A phenylalanine just past a proline-containing loop is the most distinctive residue of this site on the ribosomal protein S18 acetylase RimI-like enzyme from Sphingomonas. The binder was a 71-residue minibinder. All structures and outcomes here were computed, not measured, with the effect of each mutation inferred from a prediction of the interface.

Target sequence: MTYPPTALRPAVGDDRPALIDLLRRSWLRTWAPALPFDTVRVFVEQDPVTAYVSTHWAEFMVAARAGSIVGVLHVVGDCILSIEVDPRALRSGIGTDLLAHAEQQVGQSHGSARLEVRVFNRDALAFYRHHGWTEAERYTAMECGSPVETIALVKALDRRPTGFDAPSR

Starting binder: MFENWTAEEILELLKKIFERYKKAAKKKGKKKKKKKKGNVFSKKDQKIYNAALDQYEKNPEARKAFYAALA

The two are predicted to dock like this:
């Protein structure tokens, strides 16, 4: 069994249309079935993915396979803001590769990493728990106008901060 | 399965599904306090929804029609 190798690289501006398509596809296939229909209408009408990608694309790493983007990672500071794998490319280890990259990136400057998962996303919760992430807190967040229970997960990293532990802001 | 349906036919079916669920959501008035996990698609409707997403993923015109079905 063989399939094309996957490469991780920084995003470039020309990636934006593919990134928007991937993130919309992921939301519509994975999140929408667990949300109220009116929430899905708001997502489609407001198109928050385009604003997010347009604003932040230069901060992304992408997973590419045979020239196609199949995953995306967004890390800022100690926070993994997004890990998404194209639903058509699931079960291929891309999520594990992206998570490993994120942990290495955060660990260069921080002793722990954090991320959020919506409670209804049981596959994501199982995935992070399998990789050693543990729950730190729960709270209600808003998703396209609807309240959604959200879990903050944390993981202690092996690498020590290299500079100092003076707080950023 | 709807293997030989055109993208337009699939998206027209999606429009009917969304209209039905949109009307059901509006009828939740004060007496109908739905505590279910939203209006989950039936298995038949889920298959049509997934087929429409496959069309959405293939071309920009299908994407436009997908969004129009929600309006």

The first variant, D54E+A69F, changed binder helices 2 and 3. The starting design had no reliable placement on the target, so neither old residue had assignable contacts. The pair was predicted to be damaging. The variant also lacked a trustworthy pose, leaving no structural explanation.

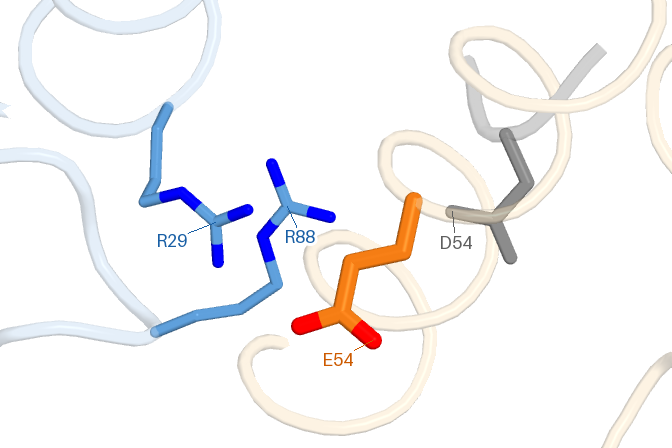
D54E near target R29 and R88, with the old side chain gray, the new one orange and target residues blue. Here and below, any dashes link polar atoms that lie close in one sampled model; a bond that most other predictions lack is treated as absent in the text.

E57G+L70Q altered the same helices, again at positions without defined contacts. Weaker binding was predicted. The placement remained uncertain, and the starting design stayed the running best.

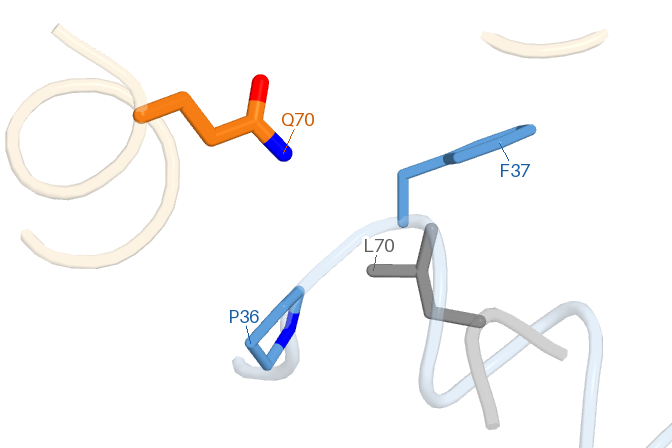
L70Q with target P36 and F37, the old binder overlaid on the new pose.

F18M+N39L changed helix 1 and the following loop, where neither residue had an established partner. It was predicted to stabilize the complex greatly and became the running best. A credible pose emerged, with binder M18 against target F37 and the L39 backbone hydrogen-bonded to that of F37. Flexible methionine may fit around the target's ring better than phenylalanine, although this variant did not separate the mutations.

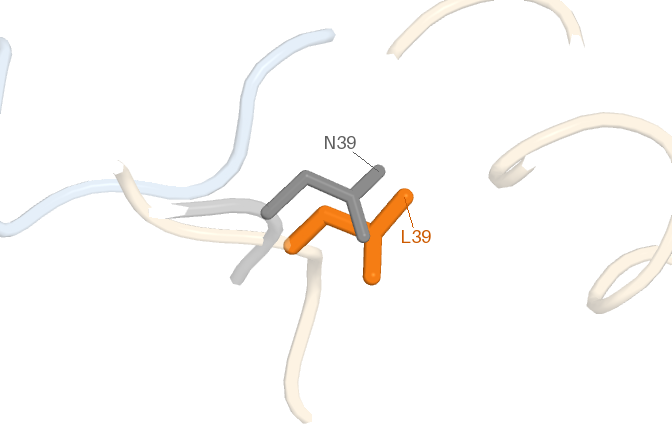
N39L, with no target residue near enough to be drawn.

In V40K+Q46I+Y49N, the binder's loop residue V40 had grazed target residues P33 to P36. On helix 2, Q46 had rested on P33, while Y49 had covered L28 and P33 and hydrogen-bonded to the L28 backbone. The combination was predicted to be severely damaging, and the pose became unreliable. Asparagine probably could not match tyrosine's reach or surface, but either other mutation could have contributed.

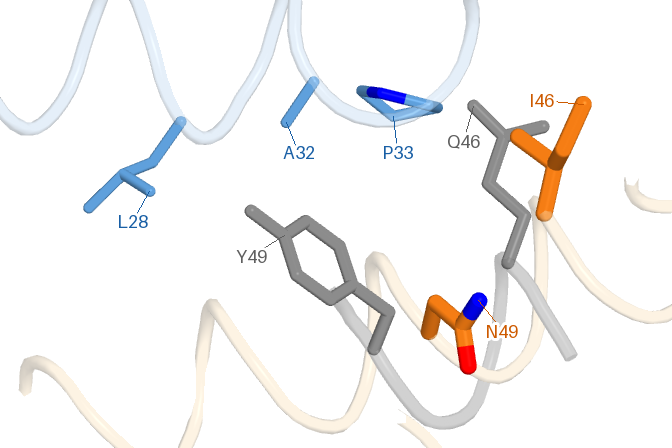
Y49N and Q46I overlaid on the earlier pose, with target L28, A32 and P33.

G38N+Y56L replaced a loop glycine that had brushed target P36 and a helix 2 tyrosine that had lain against target R25. The variant was predicted to bind far more weakly, with no dependable placement. Losing either the glycine's backbone freedom or the ring's contact with arginine could have been responsible.

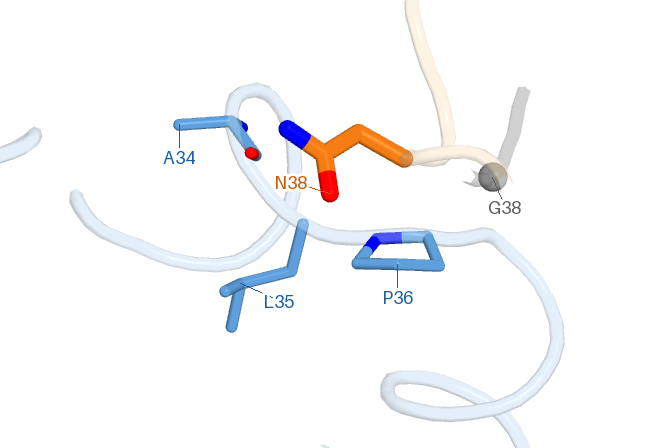
G38N overlaid on the earlier pose, with target A34, L35 and P36.

L39F changed the loop residue whose backbone had bonded to target F37. It was predicted to destabilize the complex. The new ring lay against P36 and F37, but the hydrogen bond was gone, suggesting that the added packing came at the cost of backbone alignment.

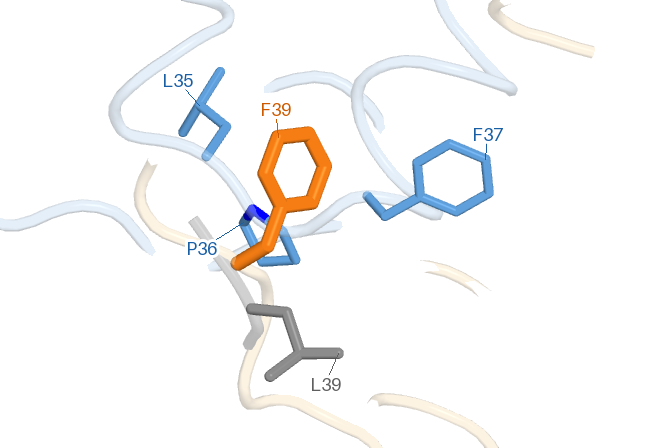
L39F with target L35, P36 and F37.

L53Q replaced a helix 2 leucine that had nestled against target L28 and R29. The prediction was for much weaker binding, and no convincing pose survived. A polar amide was probably a poor cover for L28 and the hydrocarbon stem of R29.

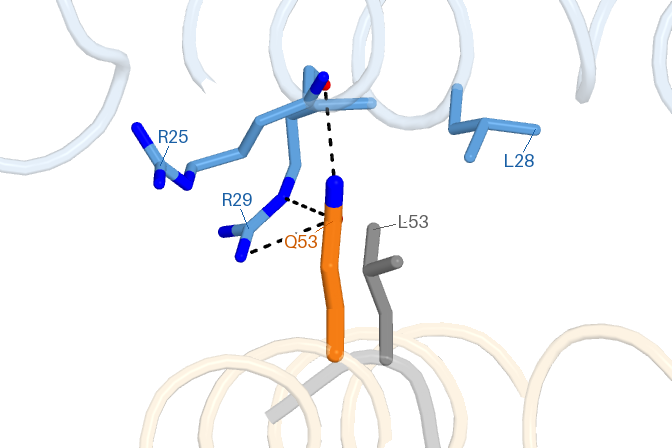
L53Q with target R25, L28 and R29.

L39F+L70A combined the loop mutation with one in helix 3, where L70 had touched the target's V40 and V44; L39 had bonded to the F37 backbone. This was predicted to be highly damaging, and the placement became uncertain. L39F alone had cost less, so alanine likely added to the harm by leaving the valines uncovered.

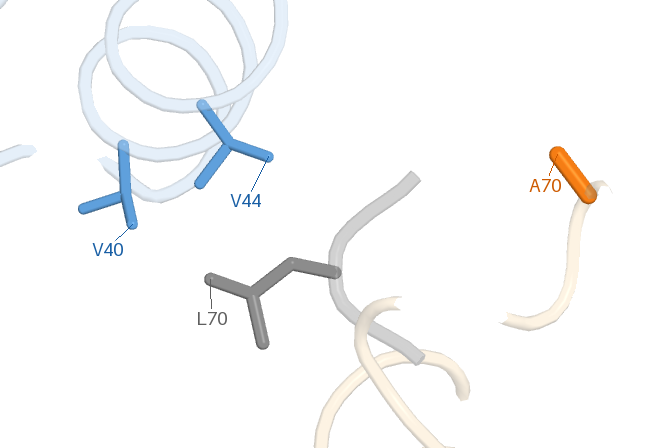
L70A overlaid on the earlier pose, with target V40 and V44.

G38M put a long side chain where glycine had only skimmed target P36. It was predicted to be tolerated, and the running best stood. Methionine reached target P36 and P147 without evident benefit. Glycine thus seemed dispensable, which shifted suspicion toward Y56L in the earlier pair, though G38N was never tested alone.

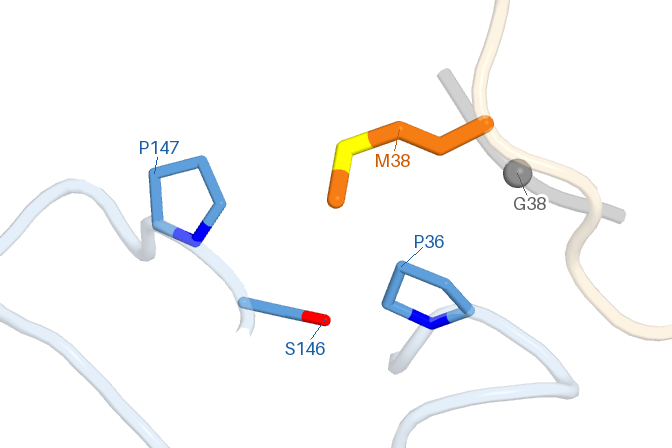
G38M with target P36, S146 and P147.

In V40Q+F66V, binder V40 had lightly touched the target's P33 to P36 stretch, and F66 in helix 3 had pressed on target L28. A large destabilization was predicted, with no reliable pose. Valine may have been too short to reach L28, and glutamine may have suited the nonpolar loop poorly.

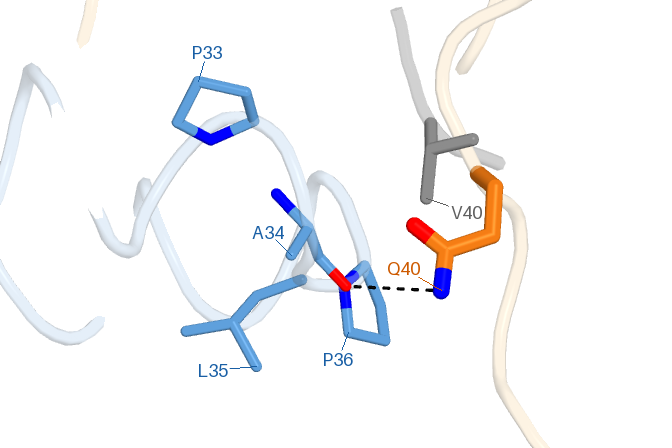
V40Q with target P33, A34, L35 and P36.

K37S+L39N changed a binder loop lysine with no persistent contact and the leucine bonded to target F37. The pair was predicted to be neutral and was not kept. N39 retained the backbone hydrogen bond and touched P36, while binder V40 gained target L35; S37 made no lasting contact. Since the starting asparagine served about as well here, F18M probably drove the earlier gain.

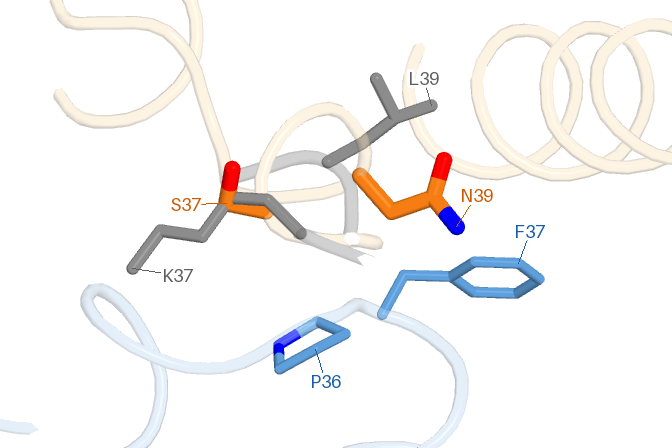
L39N and K37S with target P36 and F37.

L53K+D54T altered neighbors on helix 2: L53 had covered target L28 and R29, and D54 had formed a salt bridge with R29. Binding was predicted to weaken sharply, and the pose was no longer trustworthy. Adding a positive charge while removing a negative one probably suited this arginine-rich face badly.

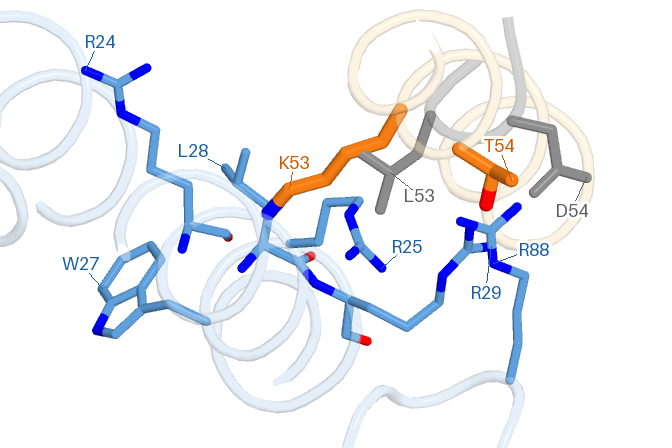
L53K and D54T overlaid on the earlier pose, with target residues including R25, L28 and R29.

L39R returned to the residue that shared a backbone hydrogen bond with target F37. It was predicted to be damaging. Arginine touched F37 and bonded to the target's A32 backbone, but the original bond disappeared. As with phenylalanine, a larger side chain seemed to disturb a pairing that leucine and asparagine preserved.

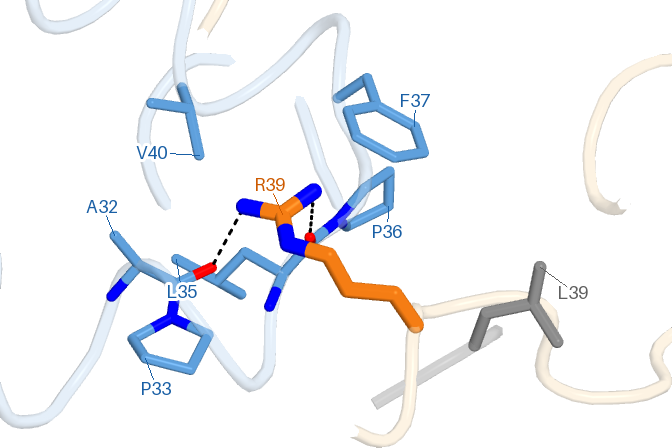
L39R with target A32, P36 and F37, the old binder overlaid on the new pose.

L53I+L70D replaced the leucines that had met target L28 and R29, and target V40 and V44, respectively. It was predicted to destabilize the complex severely, leaving no credible placement. A carboxylate against valines was the likelier culprit, though isoleucine's branching may also have fitted poorly.

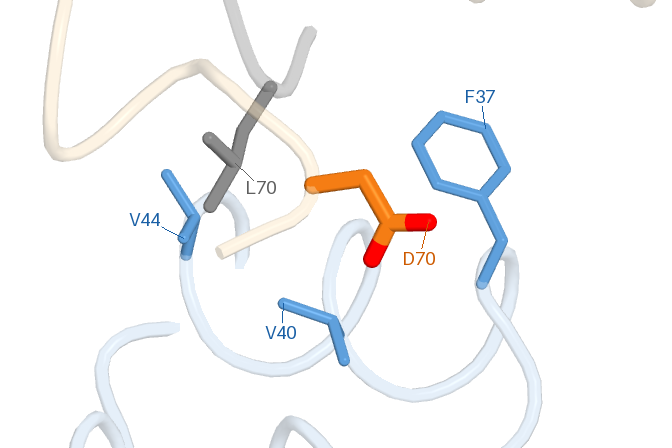
L70D overlaid on the earlier pose, with target F37, V40 and V44.

N50Y enlarged a helix 2 residue that had only just reached target R29. It was predicted to be advantageous and became the running best. Y50 lay against R29 and P33, whose hydrocarbon surfaces plausibly suited a broad ring. Elsewhere, binder M18 gained target R41, Y56 gained L28, and Q46 hydrogen-bonded to the P33 backbone.

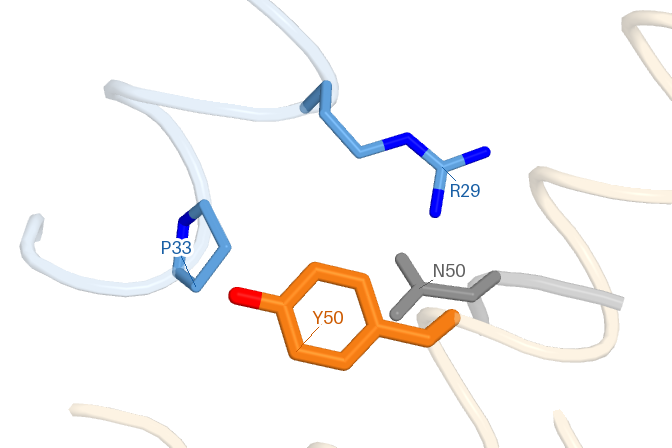
N50Y with target R29 and P33.

V40I+L53F+E57D changed the loop and helix 2. Binder V40 now rested on target P36 and L53 on L28 and R29, while E57 touched R25, formed a salt bridge with R29 and made a backbone hydrogen bond to R88. The variant was predicted to bind more tightly and was carried forward. I40 stayed on P36, F53 extended its coverage to R25, and D57 formed salt bridges with R25 and R88. Binder Y67 gained L28, while D54 lost its bridge to R29 and Y56 lost R25. Broader packing and better charge pairing may have outweighed those losses, but no mutation was isolated.

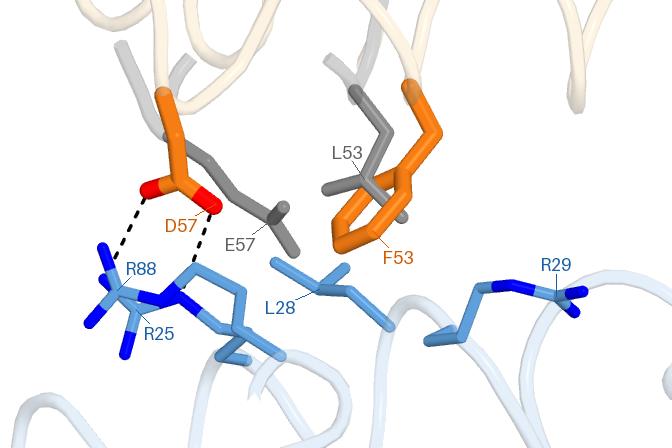
E57D and L53F with target R25, L28, R29 and R88.

In K36E+F41L+D57E, the binder's loop residue K36 had lacked a steady partner, F41 had packed against target P33 and F37, and D57 had bridged R25 and R88. The set was predicted to bind more weakly. Neither E36 nor L41 held a contact, and E57 lost the R88 salt bridge and approached the like-charged target D86. Binder I40 gained L35 and Y56 regained R25, but A25 and L39 lost their packing on F37, and M18 lost R41. Both the thinner cover of F37 and the charge repulsion could explain the decline.

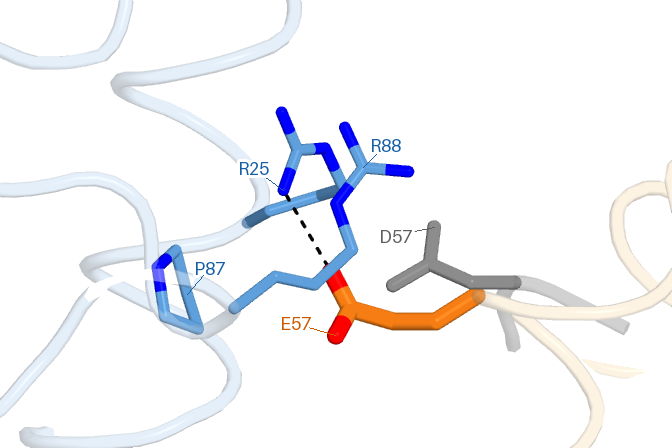
D57E with target R25, P87 and R88.

The best design overall carried F18M+N39L+V40I+N50Y+L53F+E57D. It had a confidently modelled interface and was predicted to bind far more tightly than the start.

Final binder: MFENWTAEEILELLKKIMERYKKAAKKKGKKKKKKKKGLIFSKKDQKIYYAAFDQYDKNPEARKAFYAALA

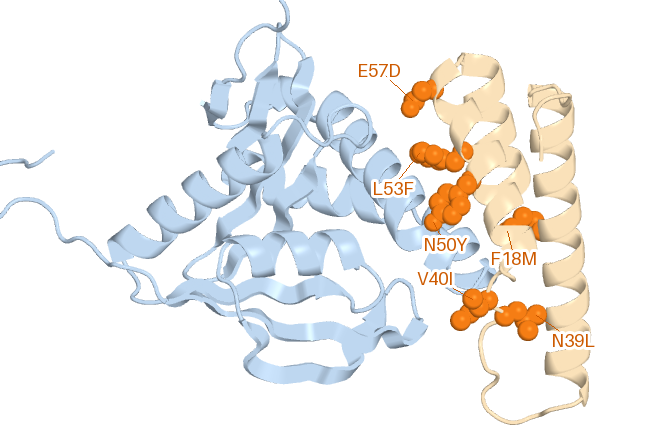
The final complex, with the target pale blue, the binder pale orange and side chains that differ from the start as orange spheres.

For this target, the predictions favor surrounding F37 with nonpolar surface from binder M18, Y21, A25 and F41, and pairing its backbone with position 39, where leucine or asparagine fitted. They favor aromatic residues at binder positions 49, 50, 53, 56, 66 and 67 over the target surface spanning R25, L28, R29 and P33, along with leucine at 70 against target V40 and V44. Charges complete the modelled interface, with binder D57 between R25 and R88 and binder R63 opposite D21, although several of these positions were never varied alone. The predictions argue against phenylalanine or arginine at 39, polar or positive residues at 53, a small or charged residue at 70, and combinations that shrink the interface's aromatic side chains.